Nanobody substitutions against a Campylobacter SseB domain protein

This site on the SseB protein N-terminal domain-containing protein from Campylobacter mixes exposed hydrophobic side chains with amides and acids. A binder has to cover the former without stranding the latter away from water or a hydrogen-bonding partner. Nothing here is measured: the structures are computed, and every binding outcome is inferred from them.

Target sequence: MRENKPFQSLLQTQKHRSKHNKEGKMLDEILDDERFSAMMKEHVFECVEYLLQNDRPFSAMTNLDLVKFDPELPEYIKSTFNAPVIVFTLAGYTFNSAKLTPEELSFEAGFGKENFASVVSFPLGAIMQILVENSPILVNFSIYKSQKNQLEKSMSALMSNPNNKDLFKK

Starting nanobody: QVQLQESGGGLVQAGGSLRLSCKASGITVRLSIMTWYRQAPGKERELVALIVHVGLTKTVDSVKGRFTISRDNVQNTVYLEMNNLKPEDTAVYYCNAKDVLSYRSYWGQGTQVTVSS

Backbone model:
């Protein structure tokens, strides 16, 4: 109780700027904070774990630069990627192939018209949204730390899959 | 009451630079996917650059290395830095905001960029 009054008084005496100048900076500091990012990763883990354990199909909107494909996708498939994000839908066979750890999600998926098979893996912090029936049930606004080491100045020819339309339409 | 207001367009000679701004109100840029589009006369609107809520960016190949999207979350504003402008960059440039919570999409009125040779 007593801390609130000194805190509020301190904020008022330092203020010569509009309230709006402070609000955006605090938001950035929280969303970029490493502890916040770790907390969001834990929530992503729990959400994916719940969905897998309860046999609930879902989609994950994921930072494409952090995704590993094994085997690597052929160039004719990679050239269709034109966004920095990819939405993976985990249903049927792909859902049943999923393996989850506290750090990583992996699964087997098919790509392109020939259904090229590849094992997909990425850190949980790369998940930006989890969707069920096209509705987001979890949004991760934080910055995954290794993203800044993998963000080059330019991102070349990234994939556009059918779900990329959902990011840019509506 | 979402509003997107573009500014910074104008007439510039080839090789020149412009910085477009998109000031948002009623929507939070940091919690949105922000996209610049352009539309030349008689052509369809095309994506130029985007920045997603976690800060990842994309620019299309035709402007790669010349255009840079960025944002200022304190000012709630998105920028398109356009360098080494070419006559083919002449278009109306539009700001689009998609709220990642509601998936609602909002458009600005556009700003004209004209590049003379």
């Amino acid at each position: 109780m007593r801390e609130n009054k000194p805190f509020q008084s301190l904020l008022q005496t330092q203020k010569h700027r509009s309230k709006h100048n402070k609000e955006g900076k605090m938001l950035d500091e929280i969303l970029d904070d490493e502890r916040f990012s770790a907390m969001m990763k834990e929530h992503v883990f729990e959400c994916v774990e719940y969905l897998l354990q309860n046999d609930r199909p879902f989609s994950a909107m994921t930072n494409l630069d952090l995704v590993k494909f094994d085997p690597e996708l052929p160039e004719y498939i990679k050239s269709t990627f034109n966004a920095p994000v990819i939405v993976f839908t985990l249903a049927g066979y792909t859902f049943n192939s999923a393996k989850l750890t506290p750090e990583e999600l992996s699964f087997e998926a098919g790509f392109g018209k020939e259904n090229f098979a590849s094992v997909v893996s990425f850190p949980l912090g790369a998940i930006m949204q989890i969707l069920v029936e096209n509705s987001p049930i979890l949004v991760n606004f934080s910055i995954y730390k290794s993203q800044k080491n993998q963000l080059e100045k330019s991102m070349s020819a990234l994939m556009s899959n059918p779900n990329n339309k959902d990011l840019f339409k509506k | 009451q979402v509003q997107l207001q573009e500014s910074g367009g104008g007439l510039v000679q080839a090789g020149g630079s412009l910085r477009l701004s998109c000031k948002a109100s009623g929507i939070t840029v940091r919690l949105s996917i922000m996209t610049w589009y352009r539309q030349a006369p008689g052509k369809e609107r095309e994506l130029v650059a985007l920045i997603v809520h976690v800060g990842l960016t994309k620019t299309v190949d035709s402007v790669k290395g010349r255009f840079t999207i960025s944002r200022d979350n304190v000012q709630n504003t998105v920028y398109l830095e356009m360098n080494n402008l070419k006559p083919e960059d002449t278009a109306v440039y539009y700001c689009n905001a998609k709220d990642v919570l509601s998936y609602r999409s909002y458009w600005g009125q556009g700003t004209q960029v004209t590049v003379s040779s």

Numbering is sequential along each chain rather than by an antibody scheme. Substitutions are always in the binder, and each mutant is built on and compared with the running best, initially the starting nanobody.

1. With p.Val54Met + p.Leu101Met, predicted affinity falls. Beforehand, Val54 in CDR2 rests on target Met128, and Leu101 in CDR3 on target Val139 and Phe141. Both replacements stay hydrophobic but lose their branching. The mutant cannot be placed reliably on the target, so its contacts offer no explanation.

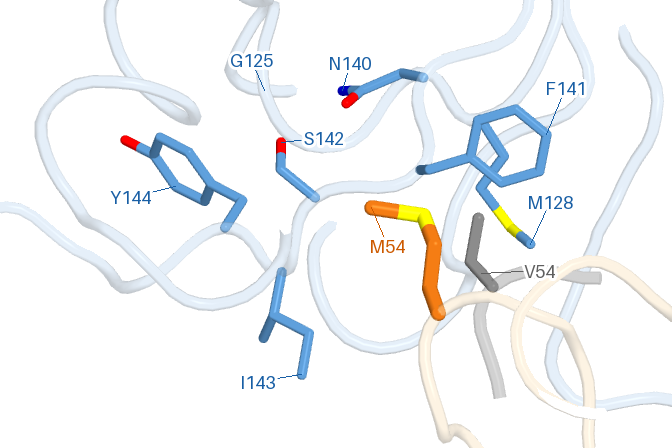
Close-up of p.Val54Met near target Met128 and Phe141, with the old side chain gray, the new one orange and target residues blue. Dashes in these pictures mark polar contacts in a single prediction; only those that persist from model to model count as bonds in the text.

2. The CDR2 pair p.Leu50Met + p.His53Phe greatly improves predicted binding. Met50 keeps leucine's contact with target Pro84 and adds Ala83, while Phe53 keeps histidine's contacts with target Met128 and Phe141 and adds Val139. A nonpolar ring plausibly suits that greasy patch better than imidazole. The pose also shifts, giving binder Arg30 a salt bridge to target Asp28, though binder Leu101 leaves target Val139. Both substitutions enter the running best.

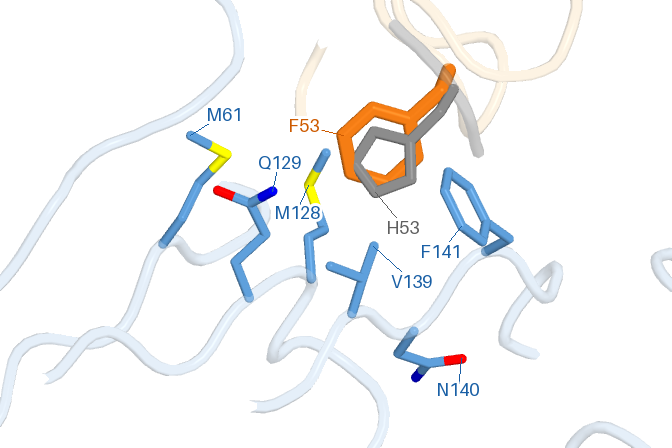
Close-up of p.His53Phe with target Met128, Val139 and Phe141.

3. Predicted affinity falls sharply with p.Met50Leu + p.Val54Tyr. One substitution withdraws methionine from target Ala83 and Pro84, and the other puts a large ring where valine meets target Met128. Crowding is possible, but no trustworthy pose emerges to show it.

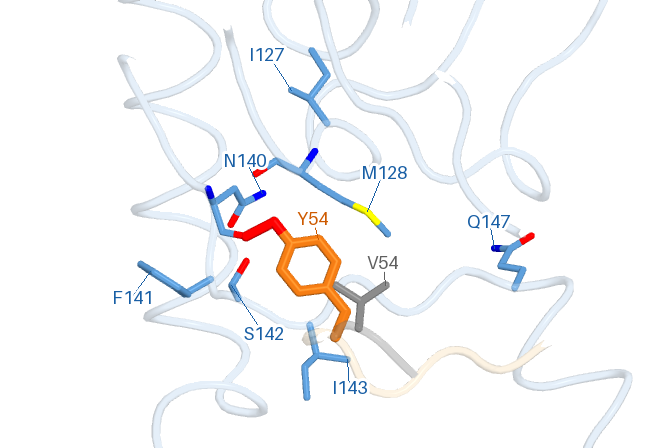
Close-up of p.Val54Tyr with target Met128, Phe141 and Ile143.

4. For p.Thr57Val + p.Lys58Ser + p.Tyr103Asn, predicted affinity rises. Position 57 only grazes target Pro84, before and after. Ser58 keeps lysine's contacts with target Ala83 and Pro84 and adds a hydrogen bond to the Asn82 backbone. In CDR3, Asn103 trades tyrosine's contacts with target Gln129 and Leu131 for a hydrogen bond to the Asn134 backbone. The pose moves, bringing binder Leu101 onto target Val139 and Phe141. Short polar side chains may suit these loops, although the credit cannot be divided. All three are carried forward.

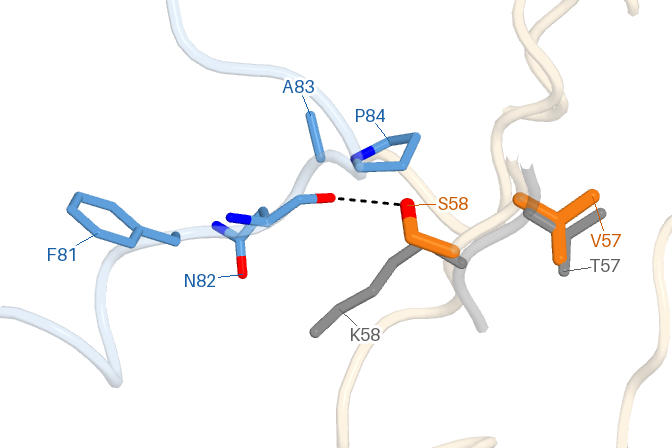
Close-up of p.Lys58Ser and p.Thr57Val beside target Asn82, Ala83 and Pro84.

5. Under p.Arg30His + p.Phe53Met + p.Leu56Phe, predicted binding is greatly reduced. In the running best, CDR1's Arg30 pairs with target Asp28 and hydrogen-bonds to the Phe141 backbone, work that a shorter, mostly neutral histidine would struggle to do. The mutant also removes the Phe53 ring from the hydrophobic patch and enlarges Leu56, which lies against target Asn63 and Pro84. Without a credible pose, the cause stays open.

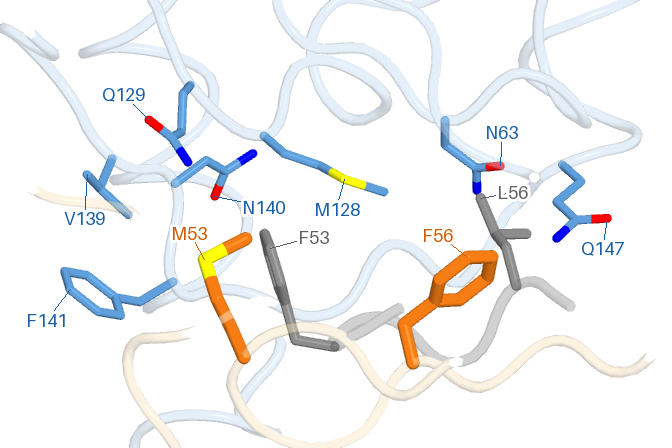
Close-up of p.Phe53Met and p.Leu56Phe with target Asn63, Met128, Val139 and Phe141.

6. The CDR3 pair p.Val100Pro + p.Asn103Phe makes predicted affinity fall steeply. Pro100 retains valine's contacts with target Val139 and Phe141 and forms a backbone hydrogen bond to Gln129. Phe103 gives up the bond to target Asn134 and lies against Leu131 and Pro136. These contacts, in a shifted pose, hardly explain so large a loss; a stiffened loop or the missing polar group may contribute.

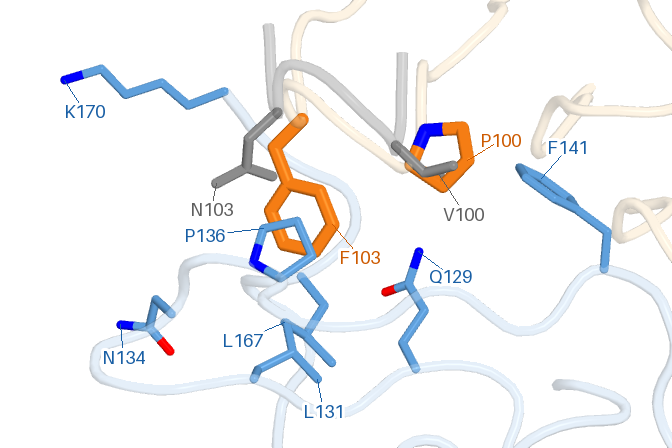
Close-up of p.Val100Pro and p.Asn103Phe with target Gln129, Leu131, Asn134, Pro136 and Phe141.

7. With p.Val52Asp + p.Phe53Ile + p.Ser58Ile, all in CDR2, predicted binding is much reduced, and the binder's placement becomes uncertain. Val52 normally nestles among target Pro84, Val85 and Met128, where burying a carboxylate would probably be costly. The Phe53 ring and the Ser58 hydroxyl disappear too, so aspartate is only one suspect.

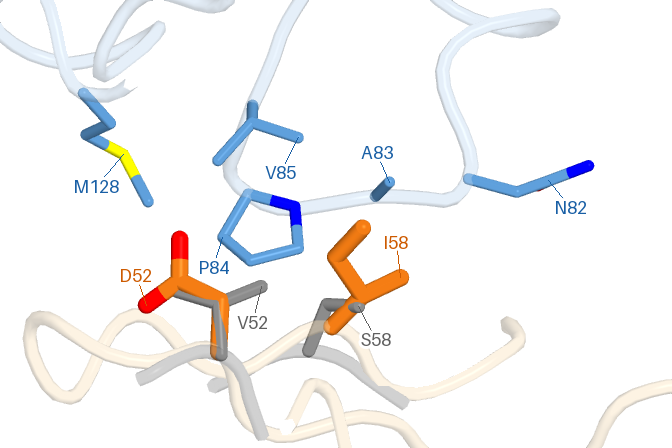
Close-up of p.Ser58Ile and p.Val52Asp, laid onto the earlier design's pose, with target Asn82, Pro84, Val85 and Met128.

8. Predicted affinity falls a long way for p.Leu31Tyr + p.Leu56Phe. Rings replace leucines that contact target Leu27 and Phe141 (from CDR1) and target Asn63 and Pro84 (from CDR2). They may fit those spaces poorly, but no dependable complex is available to check.

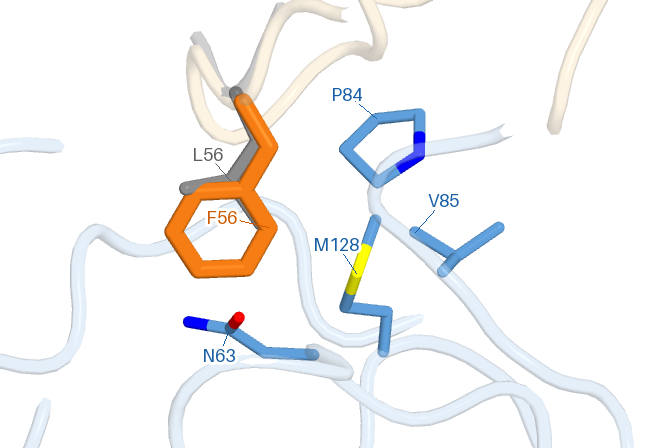
Close-up of p.Leu56Phe, laid onto the earlier design's pose, with target Asn63, Pro84, Val85 and Met128.

9. The combination p.Arg30Asn + p.Val54Leu + p.Val57Ile reduces predicted binding severely. Asparagine cannot form a salt bridge with target Asp28, and the other substitutions enlarge side chains beside target Met128 and Pro84. The modelled arrangement is again unreliable, as with the earlier changes at binder positions 30 and 54, none of them made alone.

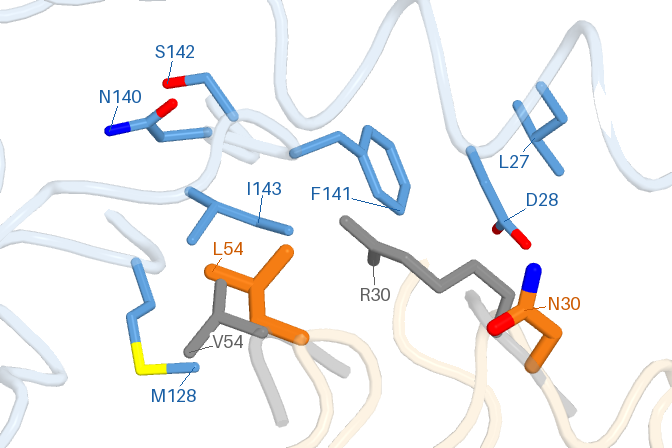
Close-up of p.Val54Leu and p.Arg30Asn with target Leu27, Asp28, Met128 and Phe141.

10. With p.Ser58Ala + p.Asn103His, predicted binding is reduced. Ala58 still touches target Ala83 and Pro84 but has no hydroxyl for the Asn82 backbone. His103 preserves the bond to target Asn134 and adds contact with Pro136. The lost hydroxyl is a candidate cause, though the bulkier histidine and a shift in pose could also matter.

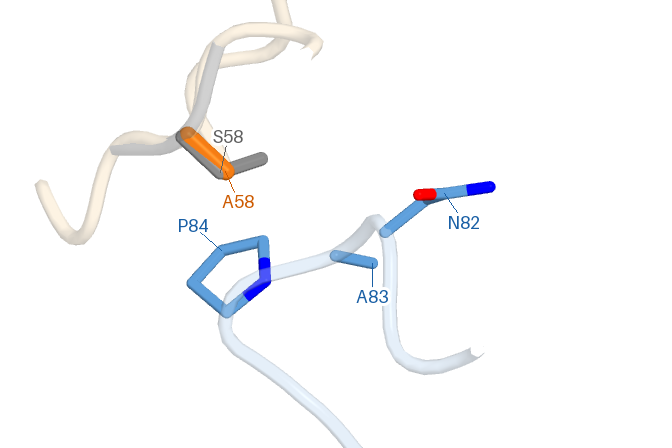
Close-up of p.Ser58Ala beside target Asn82, Ala83 and Pro84.

11. On its own, p.Met50Leu makes predicted affinity fall. Leucine keeps target Pro84 but no longer reaches Ala83, and binder Val52 loses its own contact with Pro84. This isolates a preference for methionine, probably because its longer, unbranched chain fits better against the loop.

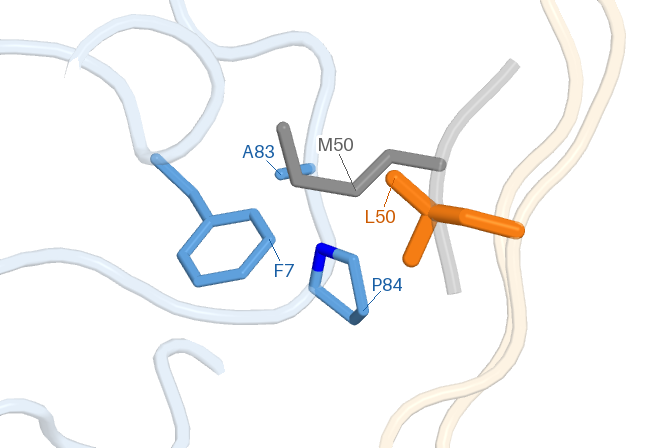
Close-up of p.Met50Leu with target Phe7, Ala83 and Pro84.

12. Predicted binding is strongly reduced by p.Leu56Glu + p.Val100Tyr. Glu56 keeps leucine's contacts with target Asn63 and Pro84 but brings negative charge close to Asp65. Of valine's partners on the target, Tyr100 retains Phe141 and loses Gln129 and Val139. As the pose changes, binder Leu101 leaves target Val139 and Phe141. Repulsion and poorer packing probably both count.

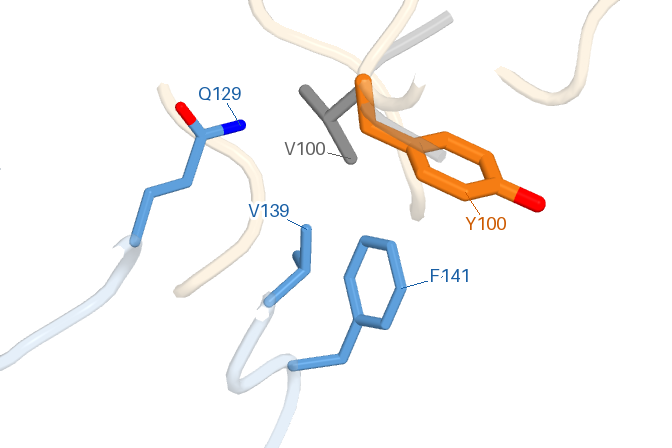
Close-up of p.Val100Tyr with target Gln129, Val139 and Phe141.

13. For p.Leu56Tyr + p.Val100Lys, predicted affinity falls heavily. Tyr56 keeps leucine's contacts and adds a hydrogen bond to target Asn63, but Lys100 touches only target Phe141. In the altered pose, binder Leu101 loses target Val139, and binder Asn103 loses its bond to target Asn134. A charged side chain seems ill suited to this largely nonpolar patch.

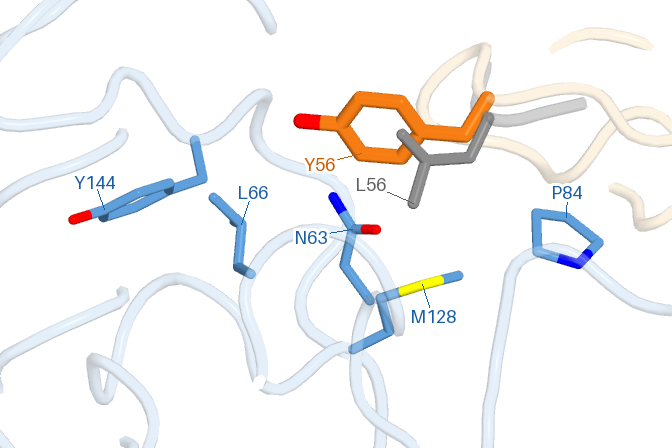
Close-up of p.Leu56Tyr with target Asn63, Pro84 and Met128.

14. The pair p.Phe53Ile + p.Val100Leu reduces predicted binding. Ile53 holds target Met128 and Phe141 but loses Gln129 and Val139. Leu100 keeps target Val139 and gains a backbone hydrogen bond to Gln129, yet leaves Phe141. The shifted pose also parts binder Val52 from target Met128. Thinner coverage of the hydrophobic patch is a plausible cause.

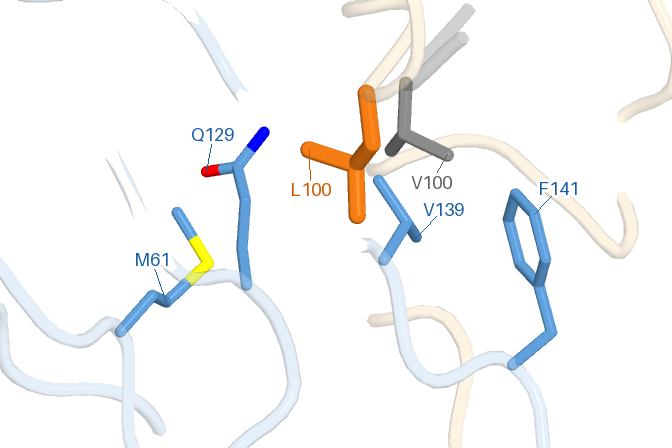
Close-up of p.Val100Leu with target Met61, Gln129, Val139 and Phe141.

15. With p.Val100Met alone, predicted affinity rises. Met100 keeps both target Val139 and Phe141 and hydrogen-bonds through its backbone to Gln129. Pro100 and Leu100 also make that bond, so methionine's flexible, nonpolar fit may matter more. The pose adjusts: binder Asn103 now bonds to target Gln129 and touches Pro136, while binder Arg30 and Ser58 lose their bonds to the target backbone and binder Phe53 leaves target Val139. The substitution is kept.

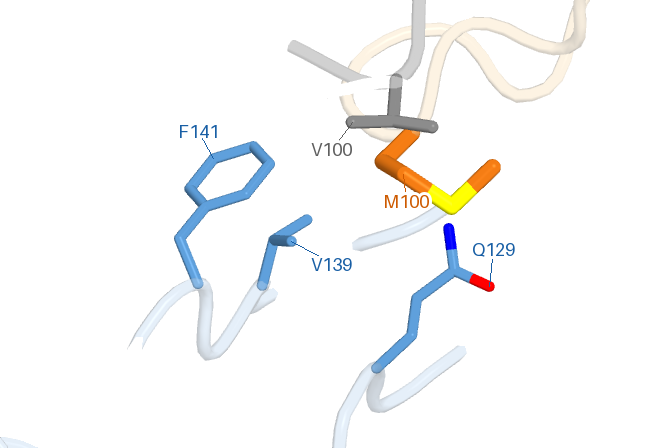
Close-up of p.Val100Met with target Gln129, Val139 and Phe141.

The best design overall is mutant 15, carrying p.Leu50Met + p.His53Phe + p.Thr57Val + p.Lys58Ser + p.Val100Met + p.Tyr103Asn. Its interface is confidently modelled, and its predicted binding is greatly improved over the start.

Final sequence: QVQLQESGGGLVQAGGSLRLSCKASGITVRLSIMTWYRQAPGKERELVAMIVFVGLVSTVDSVKGRFTISRDNVQNTVYLEMNNLKPEDTAVYYCNAKDMLSNRSYWGQGTQVTVSS

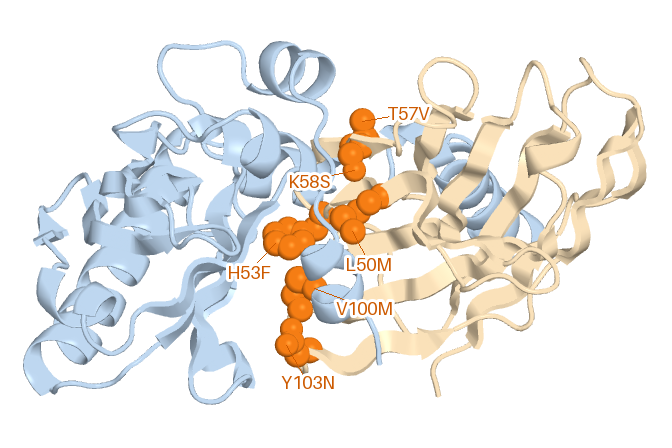
The whole final complex, with the target pale blue, the binder pale orange and side chains that differ from the start as orange spheres.

The predictions favor hydrophobic coverage of target Met128, Val139 and Phe141, supplied by binder Leu31, Val52, Phe53, Val54, Met100 and Leu101. Binder Met50 and Leu56 extend that coverage to target Ala83 and Pro84. Around it, they favor arginine at binder position 30, opposite target Asp28, and short polar side chains at 58 and 103. Only the methionines at 50 and 100 have support from single substitutions.

The changes to avoid are less certain, since they come in combinations: acids at binder positions 52 and 56, rings at 31 and 56, anything larger than valine at 54, loss of Arg30 or the Phe53 ring, and proline, tyrosine or lysine at 100. Overall, the predictions favor uncharged, well-fitting side chains over the hydrophobic patch, with polar partners at its edges.